User: The target is FK506-binding protein 1, a eukaryotic prolyl isomerase. What is the site like where this 76-residue minibinder sits?

Target sequence: MSEELPQIEIVQEGDNTTFAKPGDTVTIHYDGKLTNGKEFDSSRKRGKPFTCTVGVGQVIKGWDISLTNNYGKGGANLPKISKGTKAILTIPPNLAYGPRGIPPIIGPNETLVFEVELLGVNGQ

Starting binder: MSEVVRKAKEAAEEKGEYSSMSEEELEEAAEAMREALRRGESMYIAFVRVLERRGYGQVDNSEVMYALYDELKRRQ

Computed backbone of the complex, before any changes:
């Protein structure tokens, strides 16, 4: 596994008790932007929270690492994300879409910035 | 299940990604991508539009998207 980790900035603390583990289902609102500020995805604009299973390779690696606190292993300067947390995730390309990207939406080797709000873990 | 979708699922699984999309959803995505290819439009945008219609995020299903892209390009 790469030693590279996402950068997490906590902008609003959550409950600090409800944390996702690998295999958990999370419900999350997010806005995804390129480093130039161009938005490429938004659950808020769709009007529906996104639900996914974390820590199992369903979503990009940067999300798996961020939402499970590195699969429970933690890391230097890797804050935990609990239910209710609002955070900014800065995800390097090797933890996102790498050299392929999703052209023309996301170019090759793009760092992605996600503003996220963890709404629930396993329906709670 | 079409051979395109079957091969794409196998390729994504070899890379550790198990698609959250159903077989029917993947067939819809493959057809949308095939139509985009025929029209000279982006197959990636076609896949993303299916994700949006079905309530998935762009962070989801990326390896199967790449596998579908590669298989459809090979068959062109």

Reply: It is a pocket lined with aromatic and aliphatic side chains and bordered by loops. All structures and effects here are computed predictions, unconfirmed by experiment.

User: What does mutating the binder's glutamine 58 to leucine do?

Reply: This loop glutamine hydrogen-bonds to the target's Phe40 backbone and rests against Asp41, while its own backbone bonds to Asp41 and Tyr97. The predicted effect is positive, making this variant the current lead. Leucine gives up the Phe40 bond but keeps the rest and reaches target Ile102, suggesting that nonpolar contact is worth more here.

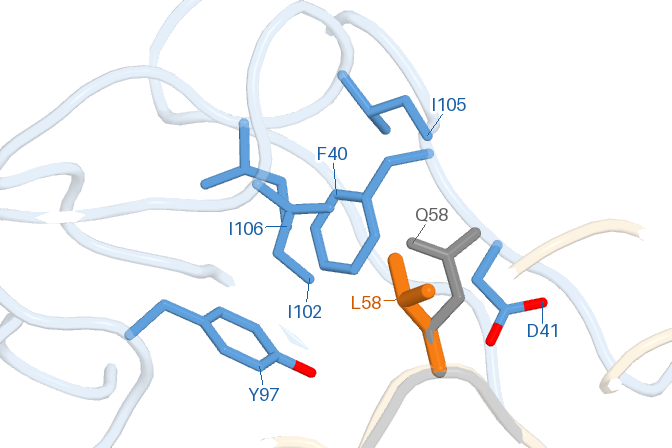
Glutamine 58 to leucine, with the old side chain gray, the new one orange, and target residues including Phe40, Asp41 and Ile102 blue. Each close-up shows one of several predicted models, with close polar atoms joined by dashes; only those that persist from model to model count as bonds in the text.

User: And asparagine 61 to alanine?

Reply: Asn61, in the same binder loop, only grazes target Gln58. The mutation is predicted to be neutral and is not kept. Alanine finds no steady contact, and binder Tyr44 loses touch with target Ile102.

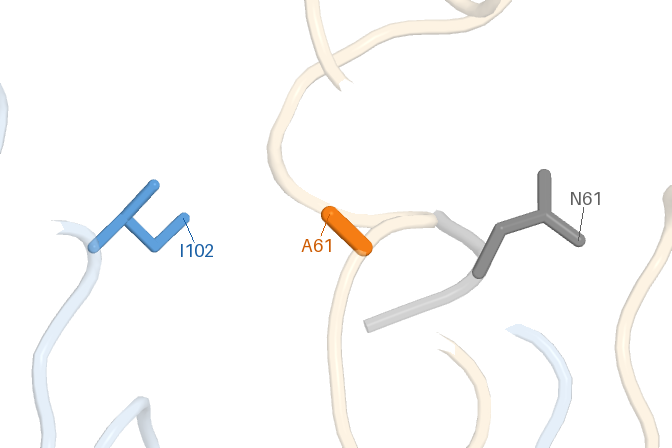
Asparagine 61 to alanine, shown with target Ile102.

User: What about tyrosine 66 to histidine?

Reply: From the binder's fourth helix, Tyr66 lies against target Arg100 and hydrogen-bonds to the Gly101 backbone. Predicted affinity is lower than for the current lead. Histidine retains both interactions, so the contacts do not explain the loss.

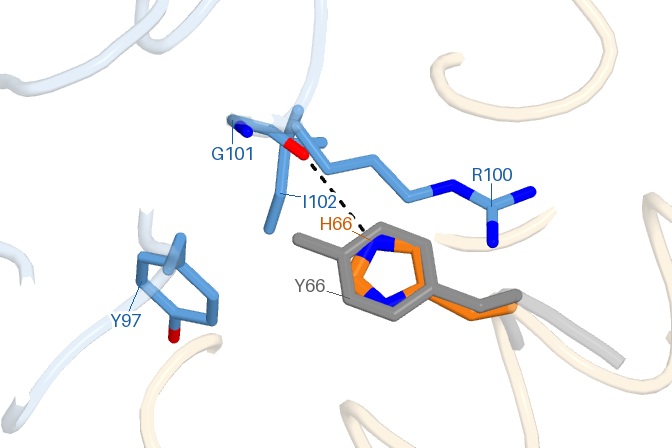
Tyrosine 66 to histidine, beside target Arg100 and Gly101.

User: And tyrosine 66 to aspartate?

Reply: This replaces the same ring against target Arg100 and Gly101. The modelled interaction gets much weaker, so tyrosine stays. Aspartate forms a salt bridge with Arg100 but loses the Gly101 bond. Both replacements suggest that tyrosine's large ring and reach matter.

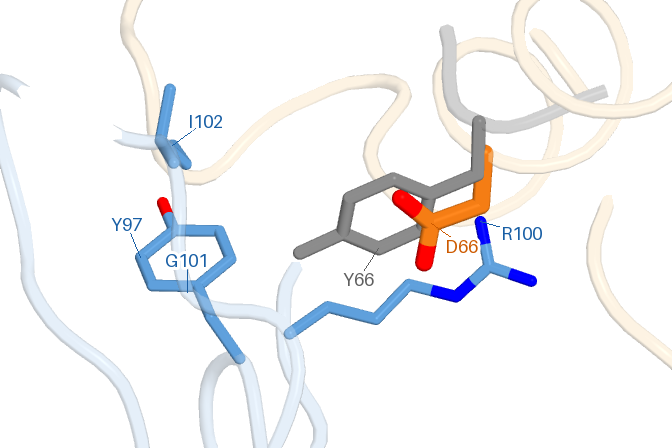
Tyrosine 66 to aspartate, beside target Arg100 and Gly101.

User: How does the binder's valine 59 to alanine fare?

Reply: This loop valine sits among the target's Phe50, Val59, Ile60, Trp63 and Phe114, with backbone bonds to Ile60 and Tyr97. The mutation is predicted to be harmful and is dropped. Alanine holds those bonds but loses target Phe50, Val59 and Phe114, probably leaving the pocket underfilled.

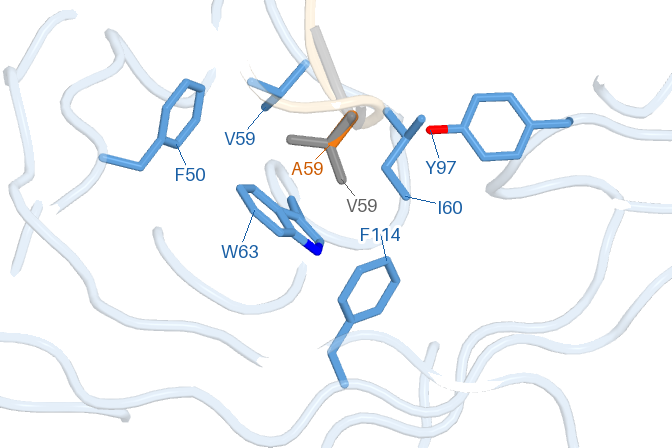
Valine 59 to alanine, among target Phe50, Ile60, Trp63 and Phe114.

User: What happens with aspartate 60 to glutamine?

Reply: The binder's loop residue Asp60 touches target Phe50 and hydrogen-bonds to target Gln58. Predicted affinity is higher, and this becomes the current lead. Glutamine keeps only the Phe50 contact, so added contacts cannot explain the gain. Removing a charge beside a hydrophobic pocket may lower the cost of shedding water.

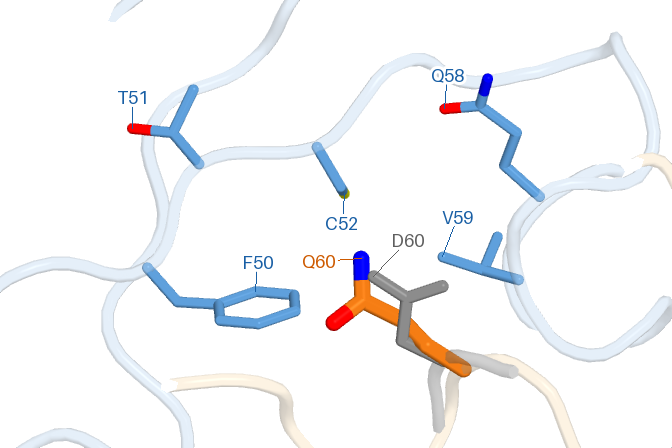
Aspartate 60 to glutamine, near target Phe50 and Gln58.

User: And tyrosine 18 to proline?

Reply: Tyr18, in another binder loop, shares a backbone hydrogen bond with target Gly57. The modelled interaction is about unchanged, and tyrosine stays. Proline loses that bond and only skims the target, though contacts gained elsewhere, including binder Glu17 against Gly57, may compensate.

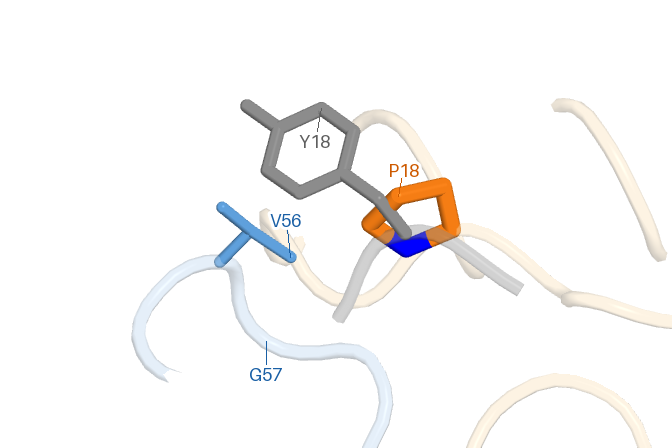
Tyrosine 18 to proline, near target Val56 and Gly57.

User: What does valine 48 to methionine do?

Reply: Val48, on the binder's third helix, leans on target Ile105. The predicted effect is neutral, so the current lead stands. Methionine reaches both Ile102 and Ile105, but binder Ile45 loses its Ile105 contact, which looks like an even trade.

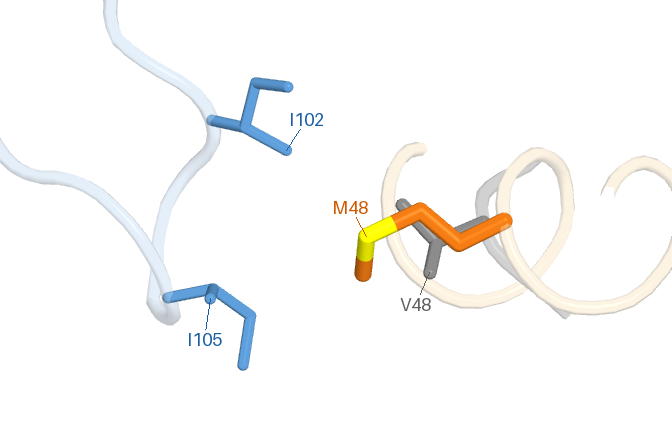
Valine 48 to methionine, with target Ile102 and Ile105.

User: What about asparagine 61 to alanine on the current lead?

Reply: Binder Asn61 still just brushes target Gln58. The mutation is predicted to be strongly beneficial and is carried forward. Alanine now nestles against target Gln58 and Val59 and forms a backbone-to-backbone bond with that glutamine. Neighboring contacts shift too, with binder Val59 gaining target Tyr30 and losing its packing against Ile60. The two alanine variants differ only at binder position 60, so Gln60 probably lets the loop settle differently.

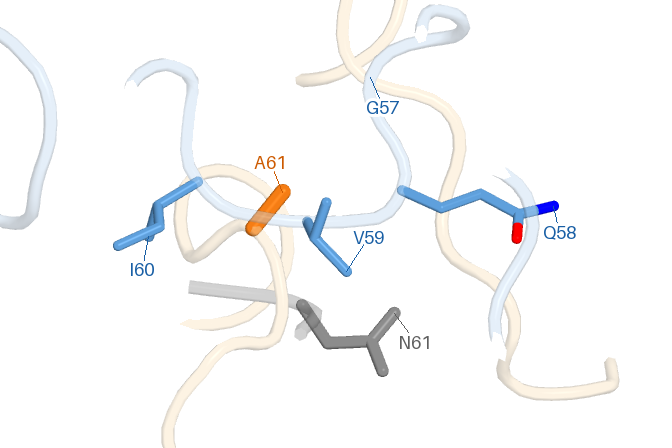
Asparagine 61 to alanine, beside target Gln58 and Val59.

User: How about serine 20 to histidine?

Reply: Ser20, in a binder loop, makes only glancing contact with target Gln58. The predicted effect is strongly negative, and the variant is set aside. Histidine presses against that glutamine while binder Tyr18 loses its bond to target Gly57, perhaps because the added bulk displaces the loop.

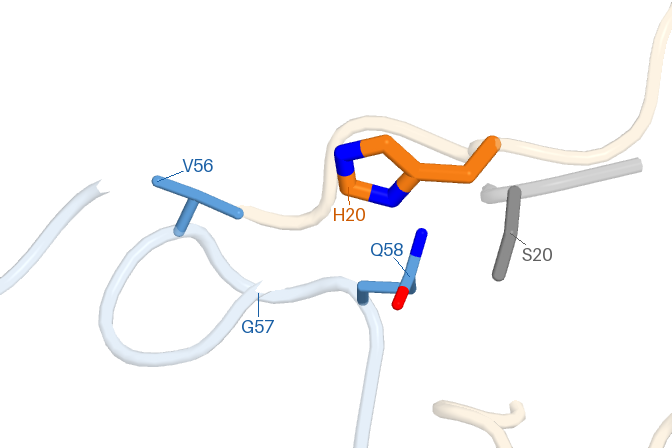
Serine 20 to histidine, near target Gly57 and Gln58.

User: And the binder's valine 59 to methionine?

Reply: Valine now contacts the target's Tyr30, Phe50, Trp63 and Phe114. The mutation is predicted to be harmless but brings no clear gain, so valine stays. Methionine preserves those contacts and the backbone bonds, and adds target Val59. The pocket seems to tolerate a longer nonpolar side chain better than a shorter one.

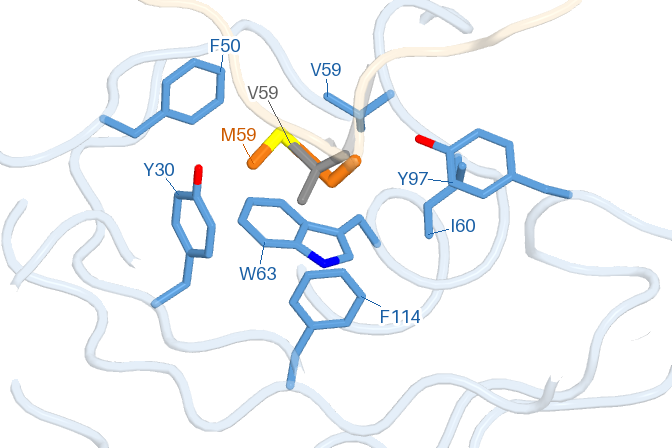
Valine 59 to methionine, among target Tyr30, Phe50, Trp63 and Phe114.

User: What comes of leucine 58 to tryptophan?

Reply: In the current lead, Leu58 lies against target Phe40, Asp41 and Ile105. Predicted affinity is far lower, so leucine remains. Tryptophan adds target Ile102 and Ile106, while binder Val48 loses Ile105. The large ring may crowd the surrounding interface despite touching more of it.

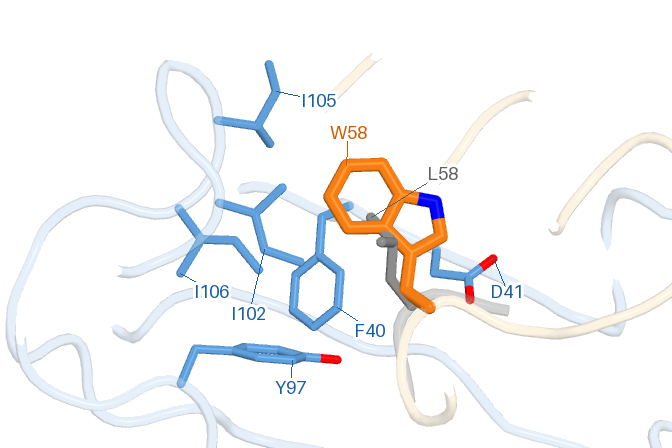
Leucine 58 to tryptophan, with target Phe40, Ile102, Ile105 and Ile106.

User: And serine 20 to phenylalanine?

Reply: The binder's serine hardly meets target Gln58. This mutation is predicted to be highly deleterious and is not kept. Phenylalanine rests on that glutamine with no contact lost elsewhere, so the broken Tyr18 bond seen with histidine cannot explain both results. Limited room for a ring is a plausible shared cause.

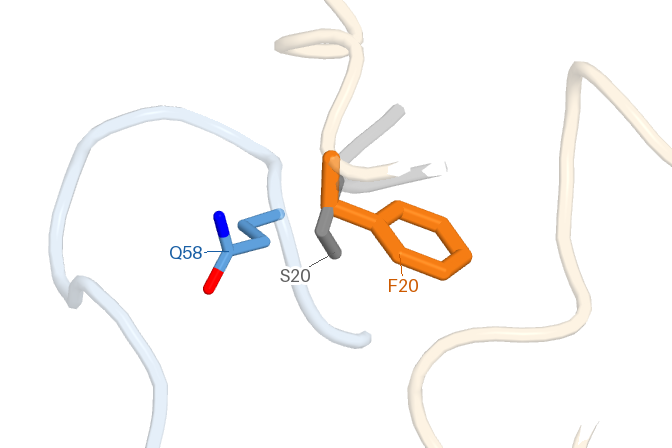
Serine 20 to phenylalanine, beside target Gln58.

User: What about aspartate 70 to glutamate?

Reply: Asp70, on the binder's fourth helix, forms a salt bridge with target Arg100. The modelled interaction gets weaker, and aspartate is retained. Glutamate makes the same bridge, leaving the cause unclear, although its longer, more flexible chain may cost more to hold in place.

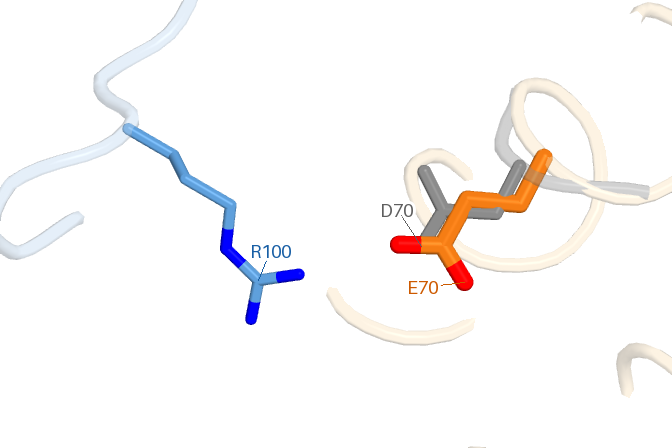
Aspartate 70 to glutamate, with target Arg100.

User: How does leucine 58 to phenylalanine fare?

Reply: The binder's leucine touches target Phe40, Asp41 and Ile105. Replacing it is predicted to be very harmful, so the current lead holds. Phenylalanine gains target Ile102 and Ile106 but no longer rests against Asp41, and binder Val59 loses its backbone bond to target Tyr97. As with tryptophan, a rigid ring probably disturbs its neighbors.

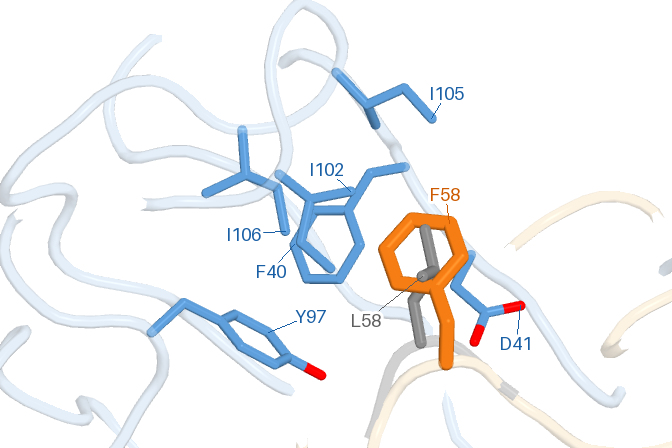
Leucine 58 to phenylalanine, with target Phe40, Asp41, Tyr97 and Ile106.

User: And tyrosine 44 to tryptophan?

Reply: From the binder's third helix, Tyr44 hydrogen-bonds to target Arg100 and lies on Pro103. Predicted affinity is much lower, and the mutation is dropped. Tryptophan keeps Pro103 and adds target Ile102 but loses the Arg100 bond, which suggests that tyrosine's hydroxyl matters more than extra surface.

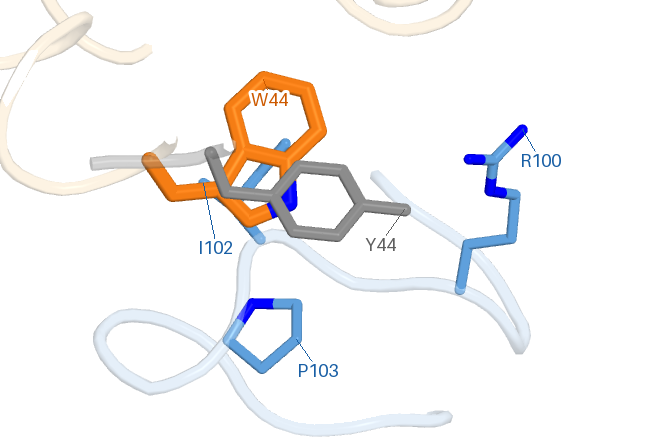
Tyrosine 44 to tryptophan, near target Arg100, Ile102 and Pro103.

User: Which design is best overall?

Reply: It combines glutamine 58 to leucine, aspartate 60 to glutamine and asparagine 61 to alanine. Its modelled interaction is far stronger than the starting design's, and its interface is predicted with confidence.

Final binder: MSEVVRKAKEAAEEKGEYSSMSEEELEEAAEAMREALRRGESMYIAFVRVLERRGYGLVQASEVMYALYDELKRRQ

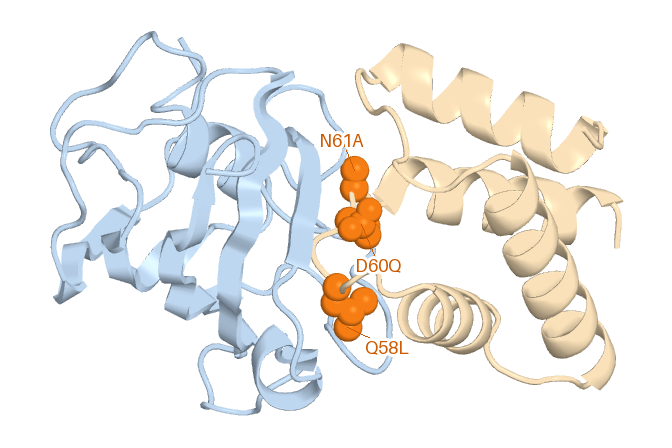
The whole final complex, with the target pale blue, the binder pale orange and side chains that differ from the start as orange spheres.

User: What does this target want from a binder?

Reply: The predictions favor a binder loop at positions 58 to 61 that fills the aromatic pocket while its backbone bonds to target Asp41, Gln58, Ile60 and Tyr97. Within that loop they prefer leucine at 58, valine or methionine at 59, and uncharged glutamine at 60 together with a small alanine at 61. Around it, they favor binder Tyr44, Tyr66 and the short acidic Asp70, all engaging target Arg100, while the binder's nonpolar Ile45, Val48 and Met65 cover the target's Ile102, Pro104 and Ile105.

They disfavor rings at binder positions 20 and 58, shrinking 59 to alanine, lengthening the acid at 70, and the tested replacements for Tyr44 and Tyr66. In these models, side chains that fit the space and preserve nearby hydrogen bonds tend to do better than those that simply touch more of the target.